Client: The target is a PIN domain-containing protein from Pseudomonas: MALKLFIDNDVILKLAQYGMLEHLPKLFTRSEKIQVSVLDSARYKLLPKQNPLKLCKSEEAAAQISTLLGLAHKISASDVDLDVLEKLHAVPGIDAGEALLFAAAAADAECVVLTGDKRALIGLSEHHLEAIAPSLKCKIITLEGLIWGFVEHDHTGTQHAIRSNPAVDKALTMVFGVSTAATEESVQAGLNSYVGHVRKLLGEMINNGPPFD

The starting nanobody is: EVQLVESGGGVVQPGGSLRLSCAASGFTFSMYRMEWVRQAPGKGPEWVSSIGALLGYTLYADSVKGRFTISRDNSKNTLYLQMNSLRPEDTALYYCARGKHKFSGPRRGDYDYSSQGTLVTVSS

The two are predicted to dock like this:
């Protein structure tokens, strides 16, 4: 059976900028097949026809995004419960794209949602969506959680990727070391702190950590 | 131990085609970015093409875009370079190389192992 990865645009972009997007399937070792699912807006937003390298920052990042989007399924509103989609979109902090991601994940038995949008996660935590929350149990993985998975697999390579691209994500740059490389112990503590904070917000909706499947 | 063994070089007329192969052993081939590099007589190394590990995204030097195609078969631990519409300036020693980091995207010239090379000569 295939595990579906519902990935928001921000996670796609940042992983590509780190050179890690193509390695994402390595984090899901228990699944025989991985199916990537993205928003319809992904190509338009991530590879704009005018000057795509301004956003992607490198040919390498753009190539990873382009290849991923060529293999990905597109999430359609026709594939979700419209009542669930409407309830999610009504939550402050959850926009139409995030509502569609969460609604798709709520409808699928074997999936995870890869997201970095803290406002959407706060909205989800504050609005007690009793009919929806159980359907998201153990499904949400944040960017910091994904990076923790990469660290568990290859600490040195991950730290090199993050520190070589300090403008991509300020929190991760601080975790891995601004002036000098942070120790492995310090990196683990920093990632645990970020993941632990989100777990306090979302409880059982947060995935248990690597291996994520 | 890491080994990269290439084959498929030879002499071809301008406009012709060749396909190079690079057999890999001693490491988990599917986990590594792979590259083709060439060195013309009296010149330094020139990056030709890269292919990603799992997604298989590709990048090409401007001088070969549209004419060369990099590919890989992870089940056979083999890297390929299909070279079409060859020109005299493509004459070089061609070798394959393994990317230095498992999680890095392609970084031109950032490799830790390379093959010995196979000569491609484009001349009438």
């Amino acid at each position: 059976m295939a595990l579906k990865l519902f990935i928001d645009n921000d996670v796609i972009l940042k992983l590509a900028q780190y050179g890690m997007l193509e390695h994402l399937p390595k984090l899901f070792t228990r699944s025989e097949k991985i199916q990537v699912s993205v928003l319809d807006s992904a190509r338009y937003k991530l590879l704009p026809k005018q000057n795509p390298l301004k956003l992607c920052k490198s040919e390498e990042a753009a190539a990873q995004i382009s290849t991923l989007l060529g293999l990905a399924h597109k999430i359609s509103a026709s594939d979700v419960d419209l009542d669930v989609l409407e309830k999610l979109h009504a939550v402050p902090g959850i926009d139409a794209g995030e509502a569609l991601l969460f609604a798709a994940a709520a409808a699928d038995a074997e999936c995870v949602v890869l997201t970095g949008d803290k406002r959407a996660l706060i909205g989800l935590s504050e609005h007690h969506l009793e009919a929806i929350a159980p359907s998201l149990k153990c499904k949400i993985i944040t960017l910091e959680g994904l990076i923790w998975g990469f660290v568990e697999h290859d600490h040195t390579g991950t730290q090199h990727a993050i520190r070589s691209n300090p403008a991509v994500d300020k929190a991760l740059t601080m975790v891995f070391g601004v002036s000098t490389a942070a120790t492995e112990e310090s990196v683990q503590a920093g990632l645990n702190s970020y993941v632990g904070h989100v777990r306090k917000l979302l409880g059982e909706m947060i995935n248990n950590g690597p291996p994520f499947d | 131990e890491v080994q990269l063994v290439e084959s498929g070089g030879g002499v071809v007329q301008p406009g012709g085609s060749l396909r190079l192969s690079c057999a890999a052993s001693g490491f988990t081939f599917s986990m590594y970015r792979m590259e083709w590099v060439r060195q013309a007589p009296g010149k330094g190394p020139e990056w030709v093409s890269s292919i990603g590990a799992l997604l298989g995204y590709t990048l090409y030097a401007d001088s070969v875009k549209g004419r060369f195609t990099i590919s890989r078969d992870n089940s056979k631990n083999t890297l390929y370079l299909q070279m079409n519409s060859l020109r005299p300036e493509d004459t070089a020693l061609y070798y394959c190389a393994r990317g230095k980091h498992k999680f890095s995207g392609p970084r031109r010239g950032d490799y830790d192992y390379s093959s010995q090379g196979t000569l491609v000569t484009v001349s009438s």

Consultant: All structures and binding effects here are predictions from modelled interfaces, not measurements.

Client: Numbering sequentially along each chain, what does L55F/R108P do in the binder's CDR2 and CDR3 loops?

Consultant: The starting design has no reliable placement on the target, so its Leu55 and Arg108 have no assignable partners. Predicted affinity is lower with these swaps. The placement stays uncertain, leaving the drop unexplained.

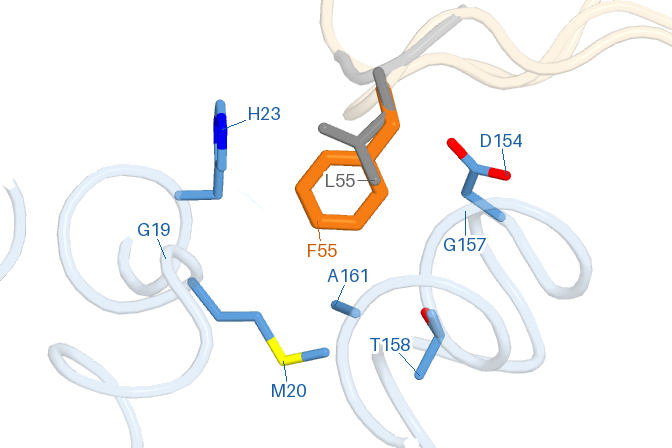
L55F, with the old binder overlaid on the new pose, shows the old side chain in gray, the new in orange, and target residues including Met20, His23 and Asp154 in blue. The close-ups each come from a single predicted structure, whose polar contacts are dashed; the text follows the consensus of the predictions, so the two can differ.

Client: What about L55K alone?

Consultant: This puts a positive charge in place of the same leucine. Predicted affinity falls below that of the start, again without a dependable pose to say why.

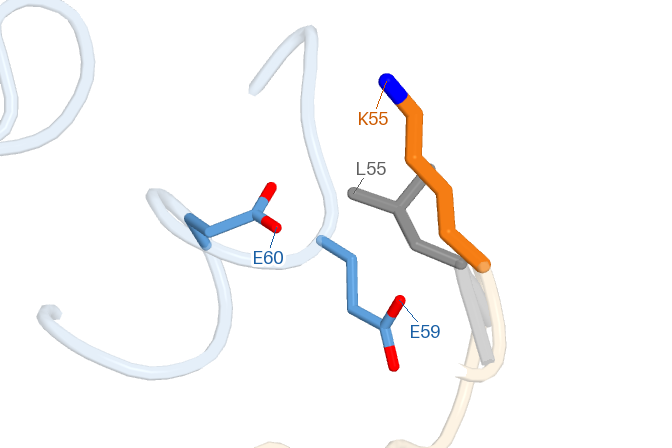
L55K is shown with target Glu59 and Glu60, the old binder overlaid on the new pose.

Client: And Y57F, in CDR2?

Consultant: Binder Tyr57, whose contacts are also uncertain, loses its hydroxyl. Predicted affinity is lower, with no trustworthy contacts to interpret. The start remains the best design so far.

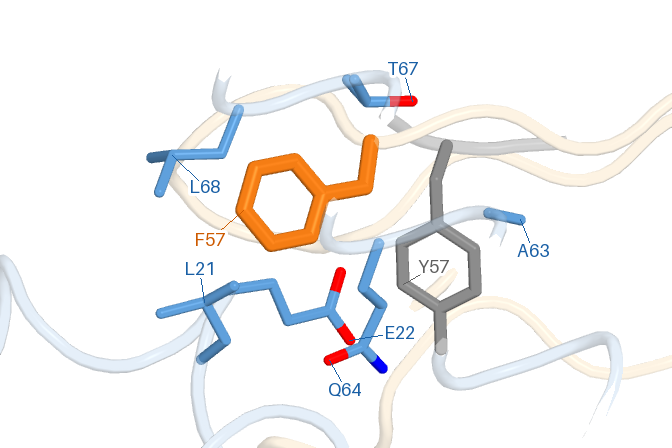
Y57F is shown with target Glu22, Ala63 and Gln64.

Client: How does S104G/R107T fare in CDR3?

Consultant: Neither Ser104 nor Arg107 has a known partner on the target. Predicted affinity is higher, and both swaps carry forward. The binder now has a credible pose, with Gly104 grazing target Tyr18, Gly19 and Ala161, and Thr107 brushing target Glu60. Such light contacts suggest a better-fitting loop, though neither swap can be credited alone.

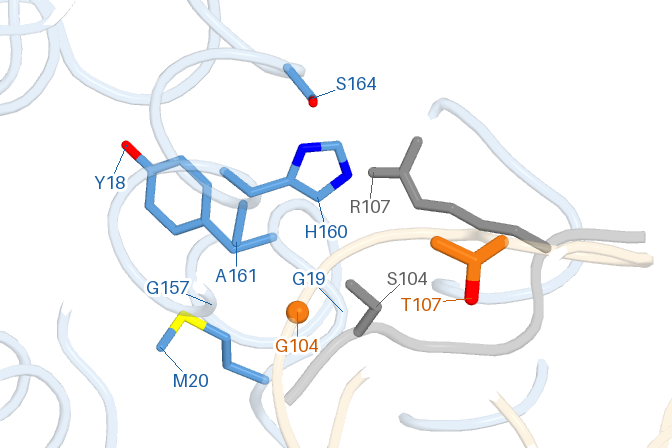
S104G/R107T is shown with target Tyr18, Gly19 and Ala161.

Client: Building on that, what about L55R/G105K?

Consultant: Binder Leu55 rests against target Leu21, Glu22 and Leu68, while Gly105 skims target Tyr18, Glu60 and Ala161. Predicted affinity is about the same, so neither swap is kept. Both new side chains make only glancing contacts. Binder Gly56 gains backbone hydrogen bonds to target Glu22 and Thr67, perhaps offsetting lost contacts with target His23.

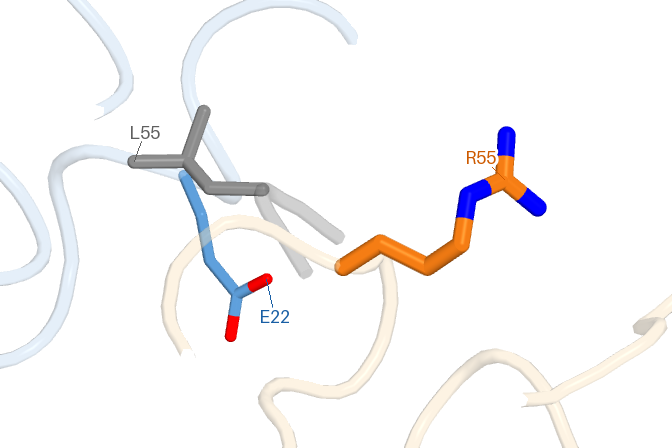
L55R is shown with target Glu22, the old binder overlaid on the new pose.

Client: What happens with F103H?

Consultant: In CDR3, Phe103 lies against target His23, Phe150 and Asp154. Histidine leaves predicted affinity essentially unchanged. It hydrogen-bonds to target Lys26 and still meets target Phe150 and Asp154, so another ring can apparently serve. Phenylalanine stays.

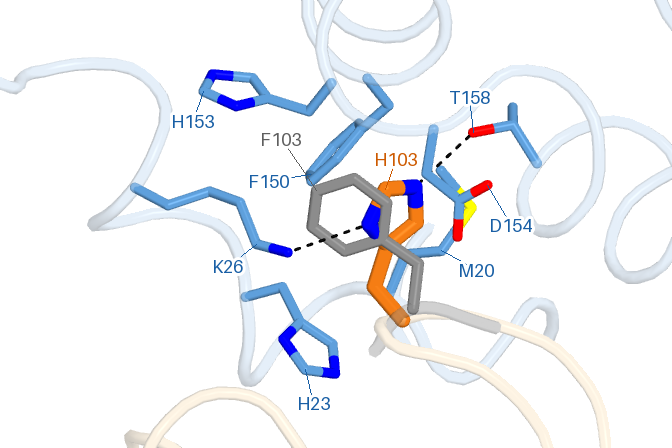
F103H is shown with target Lys26, Phe150 and Asp154.

Client: And L55W?

Consultant: This enlarges the side chain facing target Leu21, Glu22 and Leu68. Predicted affinity holds level, and leucine stays. Tryptophan also reaches target Leu24, Pro25, Val36 and Leu71, but binder Leu54 loses target His23, so the changes may cancel.

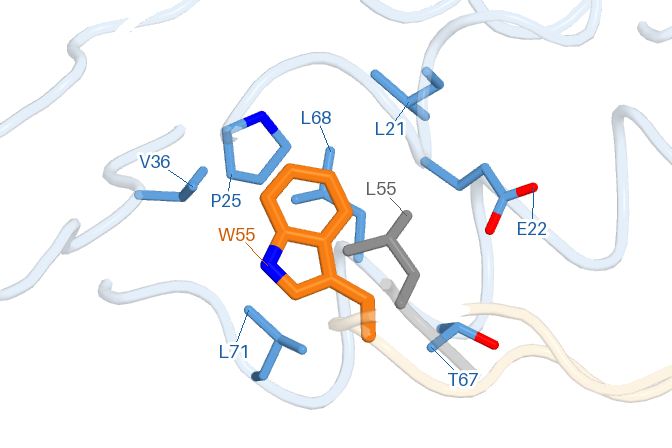
L55W is shown with target Leu21, Pro25, Leu68 and Leu71.

Client: What does G104A do?

Consultant: It adds a methyl group where glycine just reaches target Tyr18, Gly19 and Ala161. There is no real change in predicted affinity. Alanine settles against target Met20, apparently fitting without adding much, and is not kept.

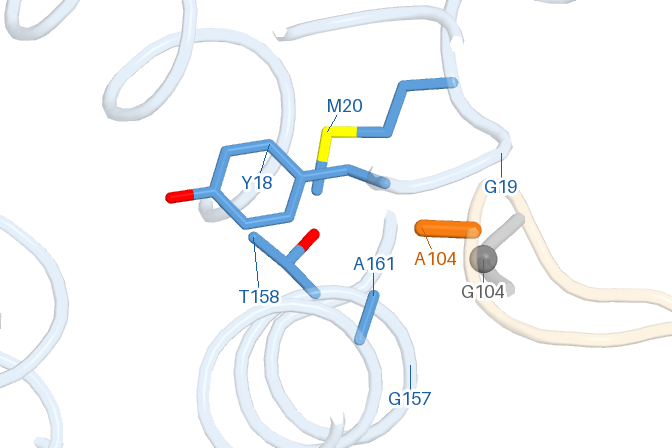
G104A is shown with target Tyr18, Gly19 and Met20.

Client: How about G104H/R108G?

Consultant: Besides that lightly engaged glycine, this replaces binder Arg108, which forms a salt bridge with target Glu59. Predicted affinity is far lower, and no reliable pose remains. Losing the charge pair is a plausible cause, but histidine may contribute too. Both swaps are dropped.

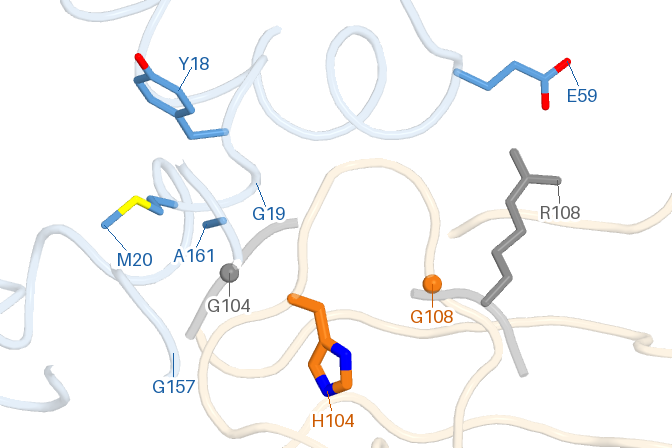
G104H/R108G is shown with target Tyr18, Met20 and Glu59.

Client: Back in CDR2, what about L54I?

Consultant: Binder Leu54 leans on target His23 and Lys26, and its backbone hydrogen-bonds to target Glu22. Isoleucine gives higher predicted affinity, making this the best design so far. It keeps those contacts and adds packing against target Glu22 and Pro25. Binder Leu55 also reaches that proline, and binder Gly56 gains a backbone hydrogen bond to that glutamate. Branching closer to the backbone may seat the loop more snugly on the helix.

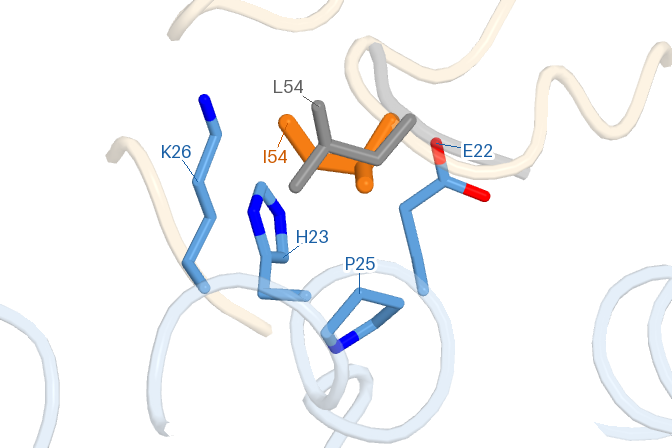
L54I is shown with target Glu22, His23, Pro25 and Lys26.

Client: With that in place, what does F103W do?

Consultant: Binder Phe103 now touches target His23, Phe150, His153 and Asp154. Predicted affinity hardly moves. Tryptophan adds target Met20, Lys26, Gly157 and Thr158, hydrogen-bonding to the threonine. The smaller ring may already supply what matters, and it stays.

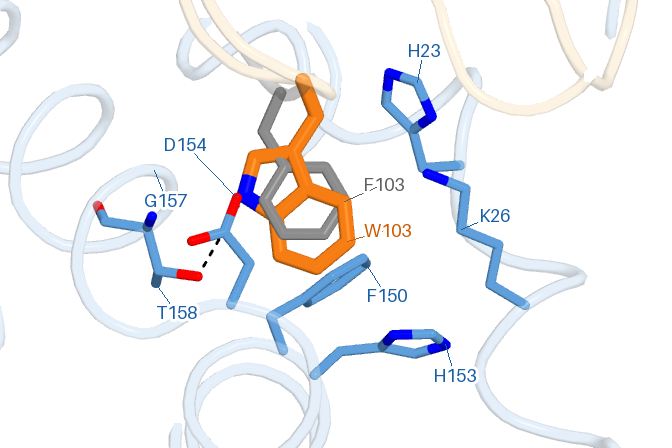
F103W is shown with target His23, Phe150, Asp154 and Thr158.

Client: And G56K?

Consultant: Binder Gly56 offers its backbone hydrogen bond to target Glu22. With lysine, predicted affinity is similar. It only grazes that glutamate, and binder Leu55 loses target Pro25, though charge attraction might compensate. Glycine is retained.

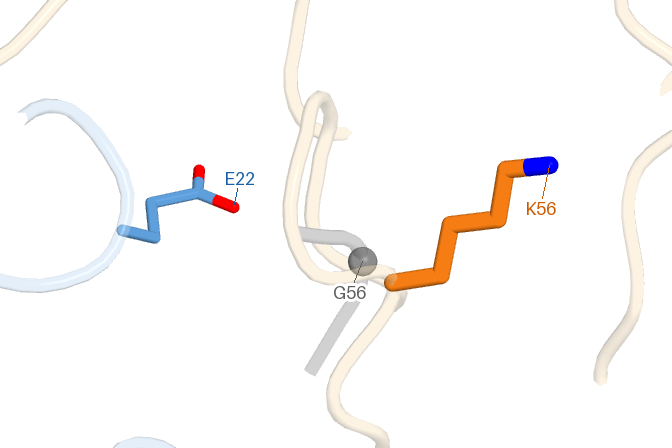
G56K is shown with target Glu22.

Client: What comes of G52Y/F103N?

Consultant: In CDR2, Gly52 lightly touches target Glu22, while binder Phe103 sits among target His23, Phe150, His153 and Asp154. Predicted affinity drops sharply and the pose becomes uncertain, so neither is kept. Tyrosine may crowd CDR2, or asparagine may forfeit the ring's packing, but the effects cannot be separated.

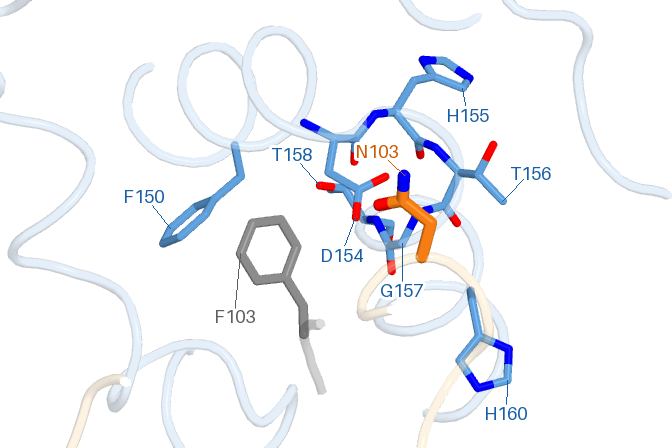
F103N is shown with target Phe150, Asp154 and Thr158, the variant overlaid on the earlier pose.

Client: How does I54E compare?

Consultant: Binder Ile54 contacts target Glu22, His23, Pro25 and Lys26. Predicted affinity comes out about even. Glutamate loses the proline but keeps the other contacts, including the backbone hydrogen bond, which may explain the tolerance. Isoleucine stays.

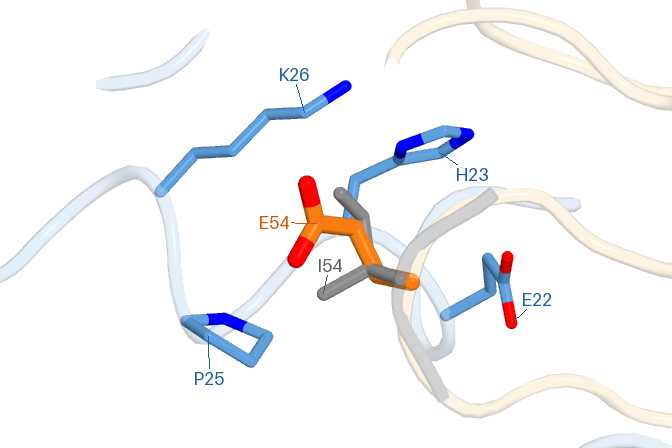
I54E is shown with target Glu22, His23, Pro25 and Lys26.

Client: What about G104Y?

Consultant: Binder Gly104 skims target Tyr18, Gly19, Met20 and Ala161. The swap makes little difference to predicted affinity and is not kept. Tyrosine meets target Gly157, and binder Pro106 and Thr107 engage target Glu60, but binder Phe103 loses target Asp154. The loop seems to trade one contact for another.

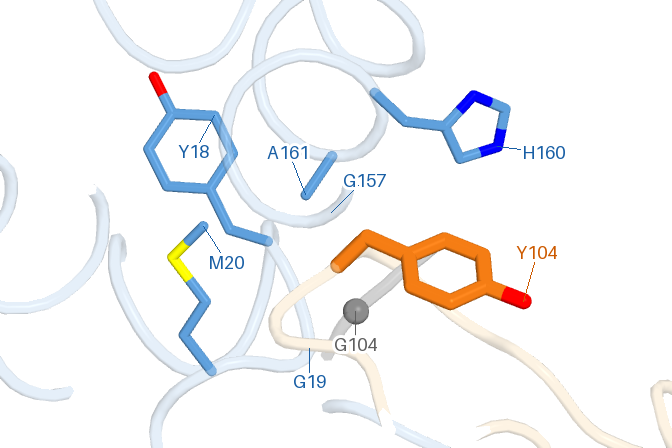
G104Y is shown with target Tyr18, Gly157 and Ala161.

Client: And M31D, in CDR1?

Consultant: Binder Met31 lies against target Lys26. Predicted affinity is far higher, and the swap is kept. Aspartate forms a salt bridge with that lysine, probably suiting its positive charge better than neutral methionine does. Binder Phe103 also gains target Met20, and binder Gly104 makes a backbone-to-backbone hydrogen bond with target Tyr18, although binder Ile54 loses its packing against target Glu22.

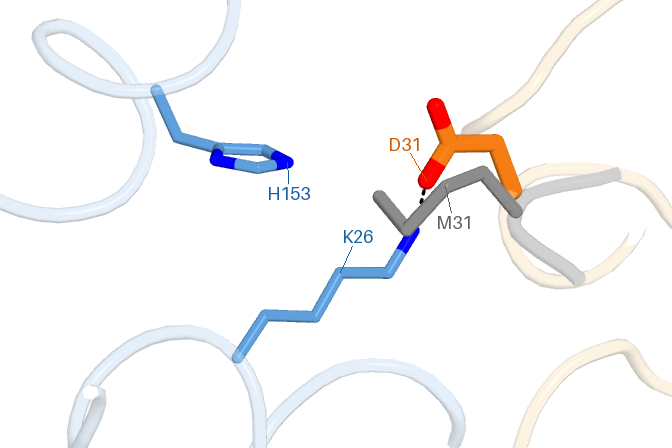
M31D is shown with target Lys26 and His153.

Client: Which design is best overall?

Consultant: M31D/L54I/S104G/R107T, with a confidently modelled interface and far higher predicted affinity than the start: EVQLVESGGGVVQPGGSLRLSCAASGFTFSDYRMEWVRQAPGKGPEWVSSIGAILGYTLYADSVKGRFTISRDNSKNTLYLQMNSLRPEDTALYYCARGKHKFGGPTRGDYDYSSQGTLVTVSS

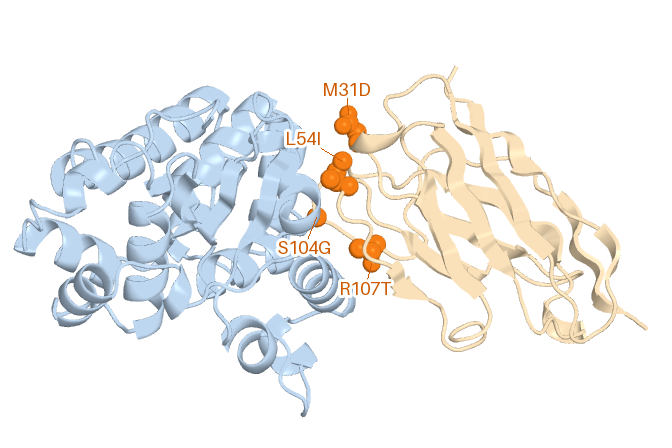
The whole complex shows the target in pale blue and the binder in pale orange, with side chains that differ from the start as orange spheres.

Client: So what does this target want from a binder?

Consultant: On this mostly helical surface, the predictions favor matched charges: an acid at binder position 31 for target Lys26, and probably arginine at 108 for target Glu59. They favor a CDR2 whose backbone at 53 to 56 hydrogen-bonds to target Glu22, with isoleucine at 54, a hydrophobic side chain at 55 for target Leu68 and Leu71, and tyrosine at 57 hydrogen-bonding to target Glu60.

In CDR3, they favor a ring at 103 against target Phe150 and Asp154, along with binder Gly104 and Thr107, although 104 also tolerates alanine and tyrosine. Extra bulk at 55 or 103 brings no predicted gain. The combinations to avoid are histidine at 104 with loss of binder Arg108, and a bulky residue at 52 with loss of the ring at 103.